The target was a DUF3126 domain-containing protein.

Target sequence: MPPAQLRGRRFSGKATPSQPAQEDPLDKTELRKLQGFLQEAFGNEGIKVTQGKRNPEDADVHFGQRQIGTISVDDEDGDRSFAFEMAIPVERPVLQDYLRRLFETDKLKIVARAKKTDSVELNHGDDFLGIISADDPKGKSFTLQMAILDFDLEAF

Starting minibinder sequence: GIYFRLIVEFKTKKGIYEYELTFESEDENALENLKKELEEGLEFVYNFEFESPKEDIKAMKEFIHAFEKELKKVEKLLQ

Backbone model:
Amino acid sequence: MPPAQLRGRRFSGKATPSQPAQEDPLDKTELRKLQGFLQEAFGNEGIKVTQGKRNPEDADVHFGQRQIGTISVDDEDGDRSFAFEMAIPVERPVLQDYLRRLFETDKLKIVARAKKTDSVELNHGDDFLGIISADDPKGKSFTLQMAILDFDLEAF
Amino acid sequence: GIYFRLIVEFKTKKGIYEYELTFESEDENALENLKKELEEGLEFVYNFEFESPKEDIKAMKEFIHAFEKELKKVEKLLQ
Repeated sequence: MPPAQLRGRRFSGKATPSQPAQEDPLDKTELRKLQGFLQEAFGNEGIKVTQGKRNPEDADVHFGQRQIGTISVDDEDGDRSFAFEMAIPVERPVLQDYLRRLFETDKLKIVARAKKTDSVELNHGDDFLGIISADDPKGKSFTLQMAILDFDLEAF
Repeated sequence: GIYFRLIVEFKTKKGIYEYELTFESEDENALENLKKELEEGLEFVYNFEFESPKEDIKAMKEFIHAFEKELKKVEKLLQ
């Protein structure tokens, strides 16, 4: 019987609770790959990733002398992934210019989300990087969150 | 003609979600139309709300990766 559907968009949900697992510490190979990925993602070789001073399960991310954020590990059922978080201490209207100046690139783009007013998407060129969310309803500061998956690191 | 099917599964704290794109066409513009469907799928995920920023971002990246991989194949065939 031939398929009759020219276009399909389905969402089905099945509630299967999961718990965060304990994560193994970041190793030197992972630190190098994460550094390479972030350098390419932001188009900036000045980004450095080092093992976290307070918690070896985390990494510190620097640009020059400034620590700009942290990377944490998410190791679900052997599906190891990473989360980069960075505080952005500016309001929405100057957000794009702030990030372009911080990373010294004009390819970072803020993309409005149609149904959400408290968050925006961050792209590098046409590549999706992550979500930037307001820290509070007043929008005085934001936080960037990026997921870094195994396929992101394959080339590094 | 073209027959194309892409199924993307993503896991959240609230459950497992599945997105399916099925496309079949014998039009001479079938590849251009498939490209548009893939681009619409990418736009859909940017507007979809998940339960937490961390889970939203991971699911979005997995979805985008799957769709962009197929979109690149289609764009290459259109060259």

All structures and binding outcomes described here are computational predictions, and none has been measured.

## Design 1: Phe23Tyr

Phe23Tyr left predicted binding about the same. In the binder's second strand, Phe23 had only grazed target Gln5 and Leu6, and tyrosine made no stable contact. The pose shifted, and binder Ile16 lost its backbone hydrogen bond with target Lys14, at no evident net cost. The starting sequence remained the working design.

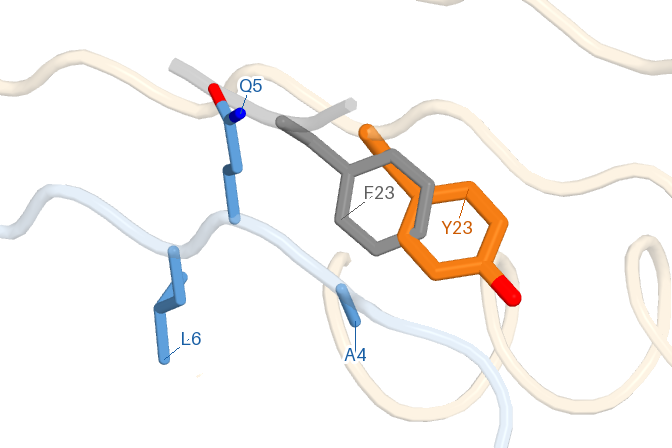
Phe23Tyr beside target Ala4, Gln5 and Leu6, with the old side chain in gray, the new one in orange and target residues in blue. Dashes in these pictures mark polar contacts in a single prediction; the description keeps to bonds found in a majority of the models.

## Design 2: Tyr17Phe + Glu49Asp

Tyr17Phe + Glu49Asp was predicted to improve binding. In the second strand, Phe17 kept the tyrosine's packing against target Phe11 and Gly13 but not Ser12. In the loop between the binder's helices, Glu49 had rested against target Lys116, whereas the shorter Asp49 formed a salt bridge with it. Binder Lys58 also gained a hydrogen bond to target Ser81. Better charge pairing may have helped, although neither edit was tested alone. Both were carried into the working design.

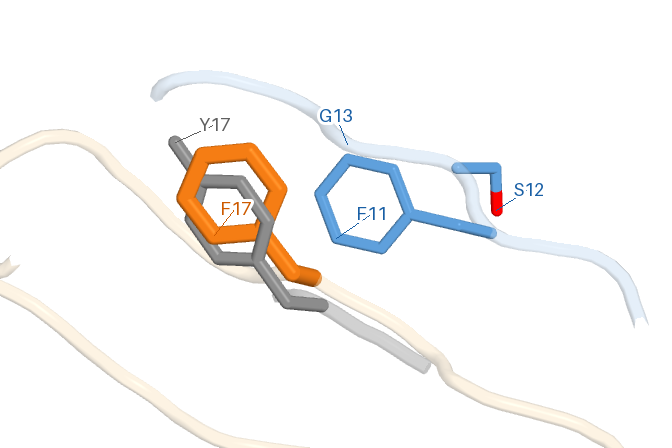
Tyr17Phe with target Phe11, Ser12 and Gly13.

## Design 3: Ile16Gln

Ile16Gln ranked about level with the working design and was not kept. This second-strand position lost its packing against target Thr16 but retained the hydrogen bond with target Lys14. That bond joined the two backbones, which may explain why a polar side chain could replace a hydrophobic one.

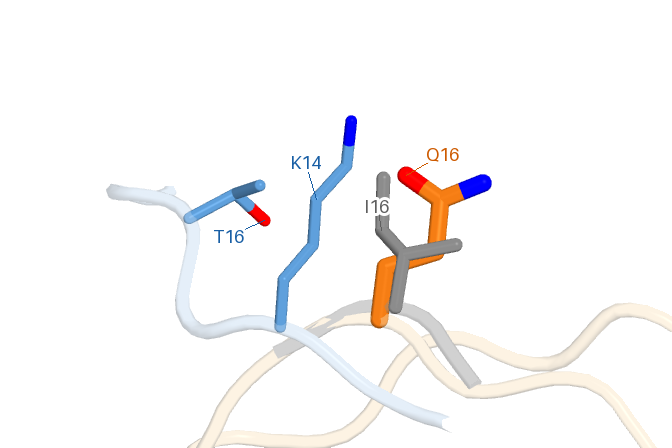
Ile16Gln with target Lys14 and Thr16.

## Design 4: Phe10Ile + Ile57Met

With Phe10Ile + Ile57Met, the binder was predicted to bind more weakly. In the first strand, Ile10 lost the aromatic ring's contact with target Phe11. In the second helix, Met57 still touched target Ile131 and Met146 but exchanged Phe128 and Gly130 for Gln145 and Ala147. Flexible methionine may have fitted this largely hydrophobic surface less well than branched isoleucine, but either edit could have been responsible.

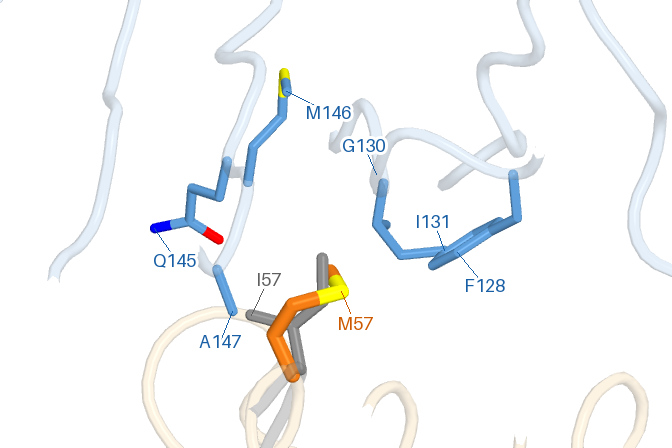
Ile57Met among target Phe128, Gly130, Ile131, Gln145, Met146 and Ala147.

## Design 5: Phe17Leu + Lys61Arg

Phe17Leu + Lys61Arg ranked far lower than the working design. Binder Phe17 had lain against target Phe11 and Gly13. Lys61, in the binder's second helix, had packed against target Ala147, Leu149 and Phe151, hydrogen-bonded to the Ala147 backbone and formed a salt bridge with Asp152. The edited binder could not be placed reliably on the target, so no new contacts were available to explain the drop or divide it between the edits.

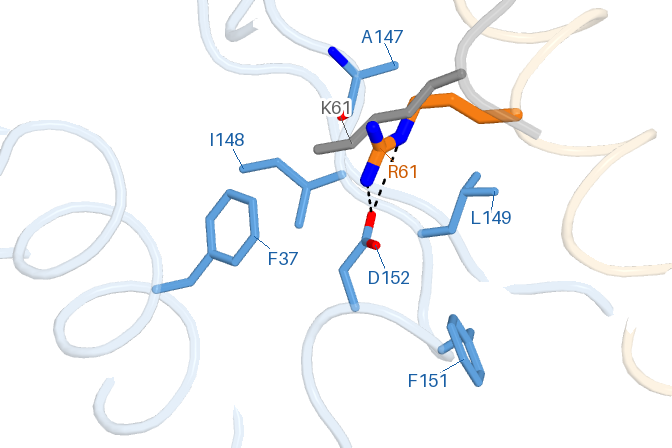
Lys61Arg with target Phe37, Ala147, Ile148, Leu149, Phe151 and Asp152.

## Design 6: Glu62Lys

The Glu62Lys design was predicted to bind more tightly. Both side chains at this second-helix position packed against target Leu149, but lysine added a salt bridge with target Asp79. Glutamate had sat near that same negative charge in the starting complex, so the reversal probably suited an acidic patch. Farther away, binder Tyr19 gained contacts with target Arg9 and Phe11, while binder Lys61 lost contact with target Phe151. Glu62Lys joined the working design.

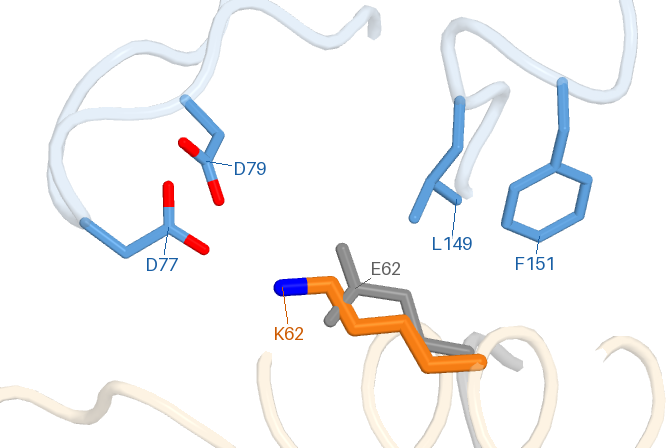
Glu62Lys near target Asp77, Asp79, Leu149 and Phe151.

## Design 7: Asp27Ser

Asp27Ser was predicted to impair binding. The aspartate, in a binder loop, had only brushed target Ala4 and Gln5, and serine was similarly peripheral beside target Pro3. These local contacts did not explain the result. Among several changes elsewhere, binder Asp56 lost a salt bridge with target Arg113 and binder Ile57 lost contact with target Phe128, suggesting an indirect effect.

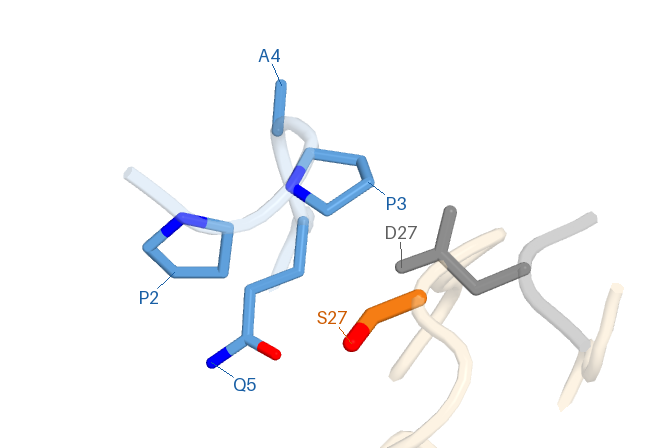
Asp27Ser near target Pro2, Pro3, Ala4 and Gln5.

## Design 8: Glu24Val + Ile57Tyr

Glu24Val + Ile57Tyr was predicted to impair binding severely. In the second strand, Val24 lost the backbone hydrogen bond that glutamate had made with target Leu6, and nearby binder Thr22 lost a bond to target Gly8. Binder Tyr57 kept target Ile131 and Ala147 and added Met146, but no longer touched Phe128 or Gln145. A loosened strand and an oversized ring at position 57 were both plausible causes, and this design did not separate them.

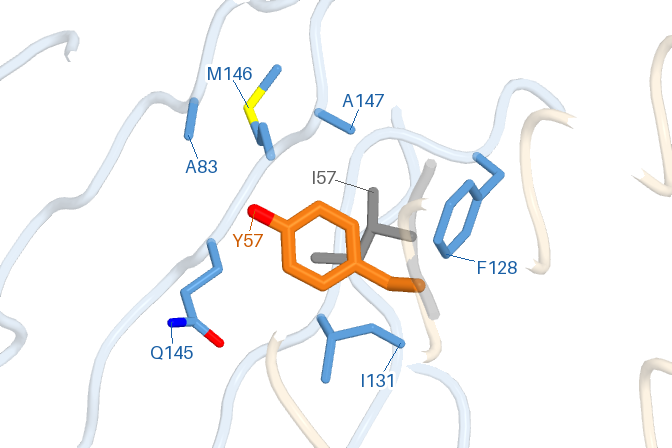
Ile57Tyr among target Ala83, Phe128, Ile131, Gln145, Met146 and Ala147.

## Design 9: Phe17Leu

On its own, Phe17Leu ranked lower than the working design. Phenylalanine had packed against target Phe11 and Gly13, whereas leucine made only marginal contact with target Arg9. The pose shifted, and the flanking binder residues Ile16 and Glu18 lost their backbone hydrogen bonds with target Lys14 and Ser12. An aromatic ring, present in both tyrosine and phenylalanine, may have helped hold this target segment alongside the strand.

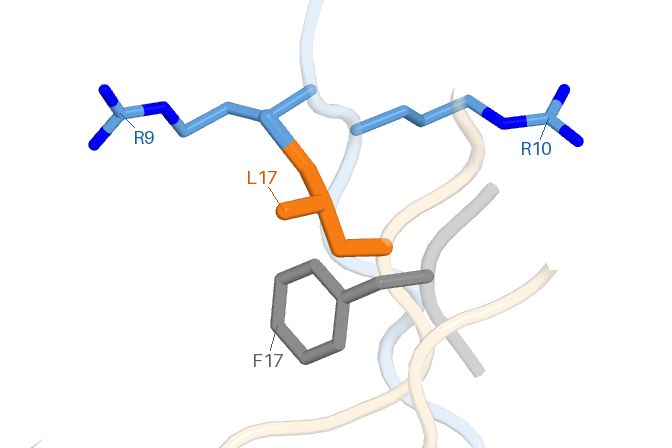
Phe17Leu with target Arg9 and Arg10, the old binder superimposed on the new pose.

## Design 10: Glu18Met

Glu18Met gave a design predicted to bind more weakly. Methionine packed against target Phe11, but the backbone hydrogen bond from this second-strand position to target Ser12 disappeared. Binder Phe10 and Phe17 both lost contact with target Phe11, and binder Ile16 lost its bond with target Lys14. The new hydrophobic side chain may have competed for the target's ring at the expense of several existing interactions.

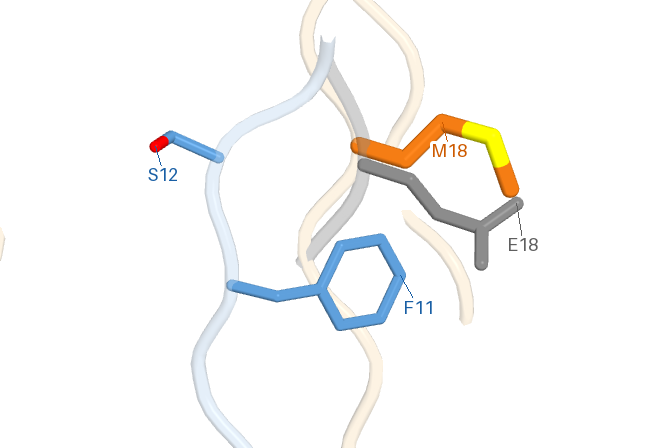
Glu18Met with target Phe11 and Ser12.

## Design 11: Thr22Gln

Thr22Gln ranked lower. Threonine had hydrogen-bonded to the backbone of target Gly8 through both its own backbone and its side chain, while glutamine held no lasting contact. Binder Tyr19 and Leu21 also lost contacts with target Arg9. Threonine favors strands and holds its hydroxyl close to the main chain, a geometry that the longer glutamine probably could not reproduce in the second strand.

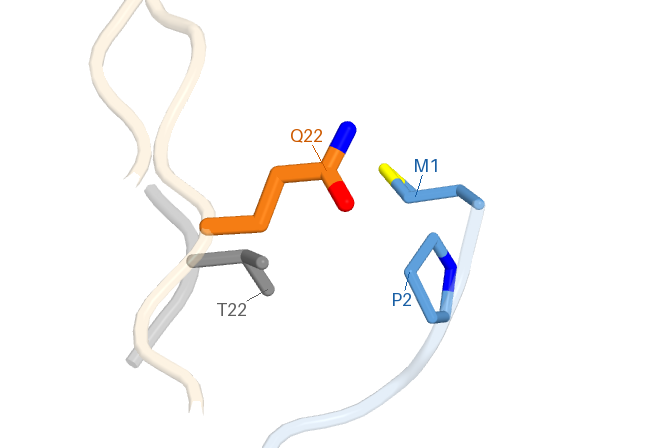
Thr22Gln with target Met1 and Pro2, the old binder superimposed on the new pose.

## Design 12: Glu24Asp

Glu24Asp was predicted to impair binding. The backbone hydrogen bond with target Leu6 gave way to packing against target Met1, and the pose moved. Along the same binder strand, Glu18 and Tyr19 lost hydrogen bonds with target Ser12 and Arg9, respectively. Because the charge was unchanged, aspartate's shorter reach or different backbone preferences may have disturbed the pairing.

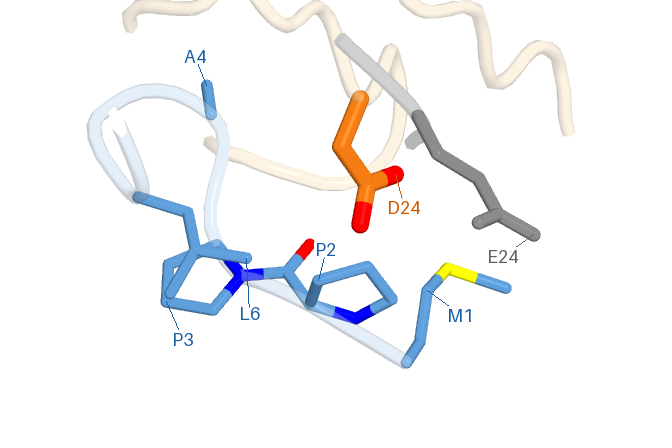
Glu24Asp near target Met1, Pro2, Pro3, Ala4 and Leu6.

## Design 13: Pro53Asp

Pro53Asp ranked higher and was carried into the working design. Proline, in the loop before the binder's second helix, had lightly touched target Ile131, Ser133 and Gln145, and aspartate had no stable partner. Its neighbors, however, gained contacts: binder Asp49 packed against target Lys115, binder Phe50 made a backbone hydrogen bond to target Arg113, and binder Glu51 formed a salt bridge with target Lys116. Removing proline's backbone constraint may have let the loop settle against the target. The gain came even though binder Tyr19 and Leu21 lost contacts with target Arg9.

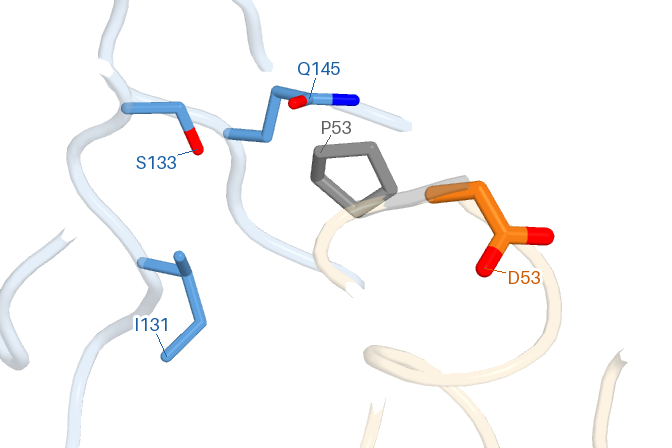
Pro53Asp with target Ile131, Ser133 and Gln145.

## Design 14: Met60Phe

The Met60Phe design was predicted to bind more weakly. In the second helix, phenylalanine retained methionine's packing against target Phe128 and Ile131 and also reached target Glu121. Binder Ser52 lost its hydrogen bond to target Ser133. The contacts gave no clear cause, although a rigid ring beside a carboxylate may have fitted less well than the adaptable methionine.

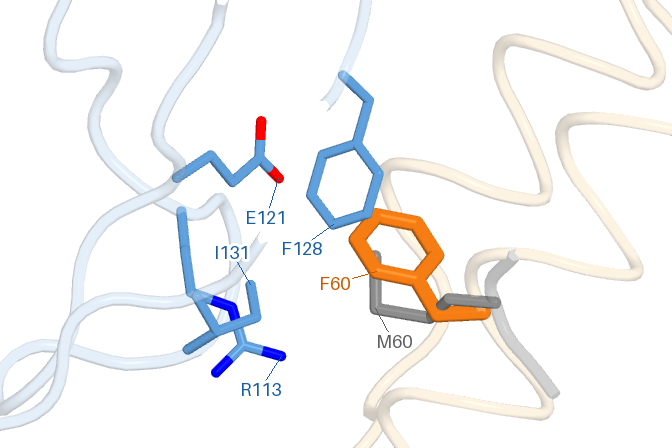
Met60Phe among target Arg113, Glu121, Phe128 and Ile131.

## Design 15: Lys14Tyr + Lys61Arg

Lys14Tyr + Lys61Arg ranked lower than the working design. Binder Lys14, in a loop, had made no stable contact, and tyrosine only skimmed target Ala15. Arg61 preserved the hydrogen bond to target Ala147 and the salt bridge with Asp152, but its packing moved from target Ala147 and Phe151 to Phe128, with Leu149 retained. Both designs containing Arg61 ranked lower, which was consistent with lysine fitting better, though each carried a second edit.

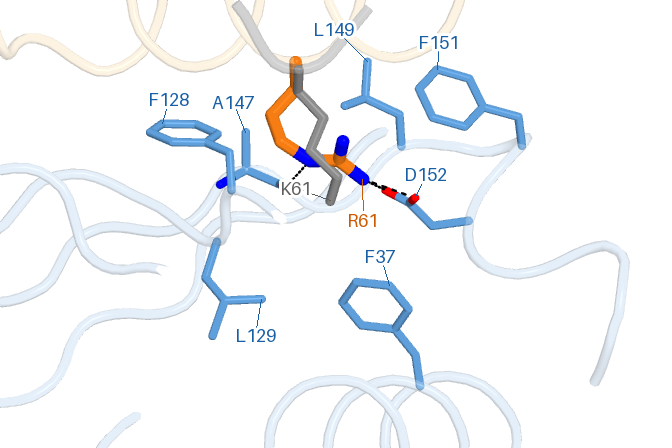
Lys61Arg with target residues including Phe128, Ala147, Leu149, Phe151 and Asp152.

## Design 16: Phe10Ala

Phe10Ala made no appreciable difference to predicted binding and was not kept. In the working design, this first-strand residue no longer had a stable target contact, and alanine made none either. The hydrogen bond from binder Ser52 to target Ser133 was lost here too, suggesting that its loss alone did not explain the two preceding results.

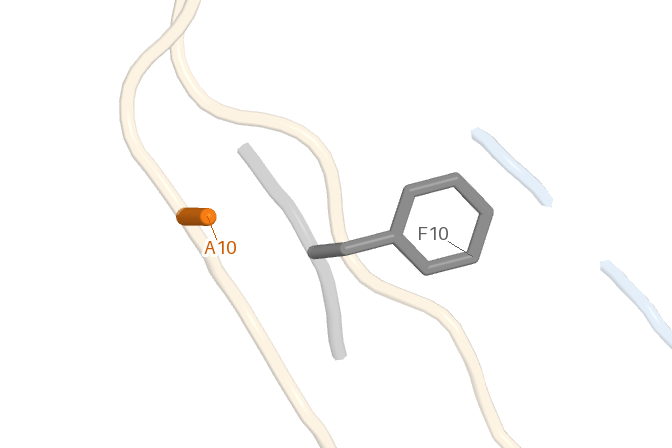
Phe10Ala, with no target residue close enough to be drawn.

## Design 17: Glu24Arg + Glu37Ile

Glu24Arg + Glu37Ile ranked about the same, leaving the working design unchanged. Neither position, in the binder's second strand and first helix respectively, engaged the target steadily before or after. Glu24 had already lost its earlier pairing with target Leu6, which may explain why an edit there was now tolerated. New contacts from binder Phe10 and Phe17 to target Leu6 brought no net benefit.

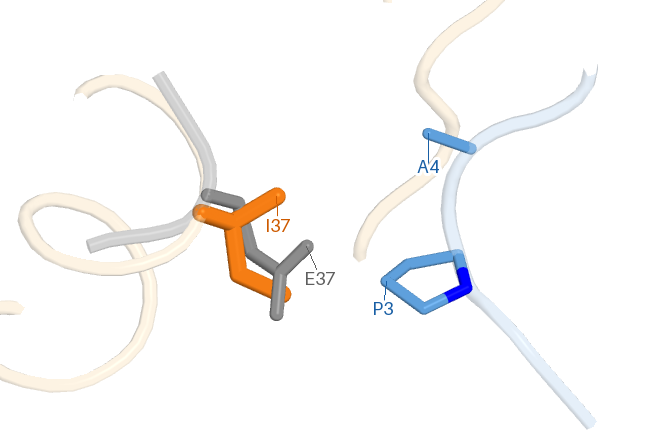
Glu37Ile near target Pro3 and Ala4.

## Design 18: Phe17Ile + Tyr19Glu

Phe17Ile + Tyr19Glu was predicted to impair binding. Neither second-strand residue had a stable target contact in the working design. After the edits, Ile17 packed against target Phe11 and Glu19 formed a salt bridge with target Arg9, while binder Ser52 again lost its bond to target Ser133. These contacts did not account for the decline. Removing two aromatic side chains might instead have disturbed the binder's own packing.

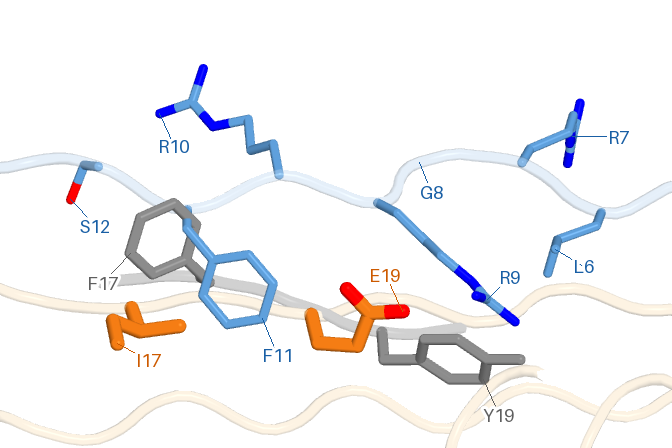
Phe17Ile + Tyr19Glu alongside target residues Leu6 through Ser12.

## The best design and the target's preferences

The best design was design 13, which carried Tyr17Phe + Glu49Asp + Pro53Asp + Glu62Lys. It ranked far higher than the starting sequence, and its interface was predicted with confidence.

Final sequence: GIYFRLIVEFKTKKGIFEYELTFESEDENALENLKKELEEGLEFVYNFDFESDKEDIKAMKKFIHAFEKELKKVEKLLQ

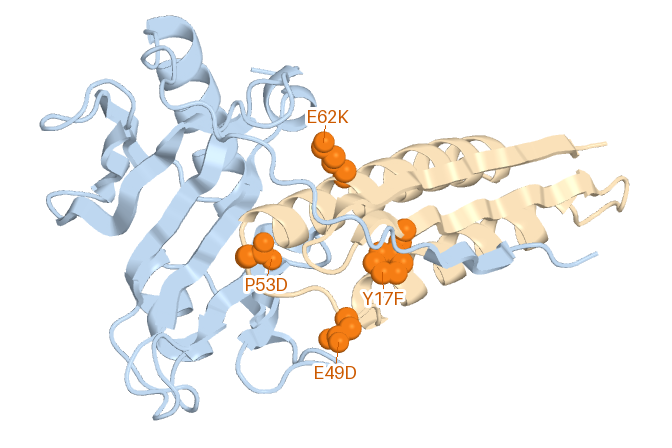
The whole final complex, with the target in pale blue, the binder in pale orange and side chains that differ from the start as orange spheres.

The predictions favored an interface carried by the binder's second helix and the loop before it. Nonaromatic hydrophobic side chains at binder Ile57, Met60 and Ile64 covered the patch around target Phe128 and Ile131. Lysines suited the acidic surroundings: binder Lys58 paired with target Asp74, and binder Lys61 with target Asp152, while both packed against target Leu149. Lysine was also favored over glutamate at binder position 62, although its salt bridge with target Asp79 did not persist in the final model.

In the loop, the predictions favored aspartate over proline at position 53. Acidic binder Asp49 and Glu51 paired with target Lys116, and the small, polar binder Ser52 hydrogen-bonded to target Arg113, Ser119 and Ser133.

The predictions disfavored phenylalanine at binder position 60 and serine at 27, and, on the evidence of paired edits only, methionine or tyrosine at 57 and arginine at 61. They also favored retaining binder Phe17, Glu18, Thr22 and, while it paired with the target, Glu24. Contacts with the target's N-terminal segment varied between models and were absent from the final interface, so a new contact there was a poor guide to tighter predicted binding.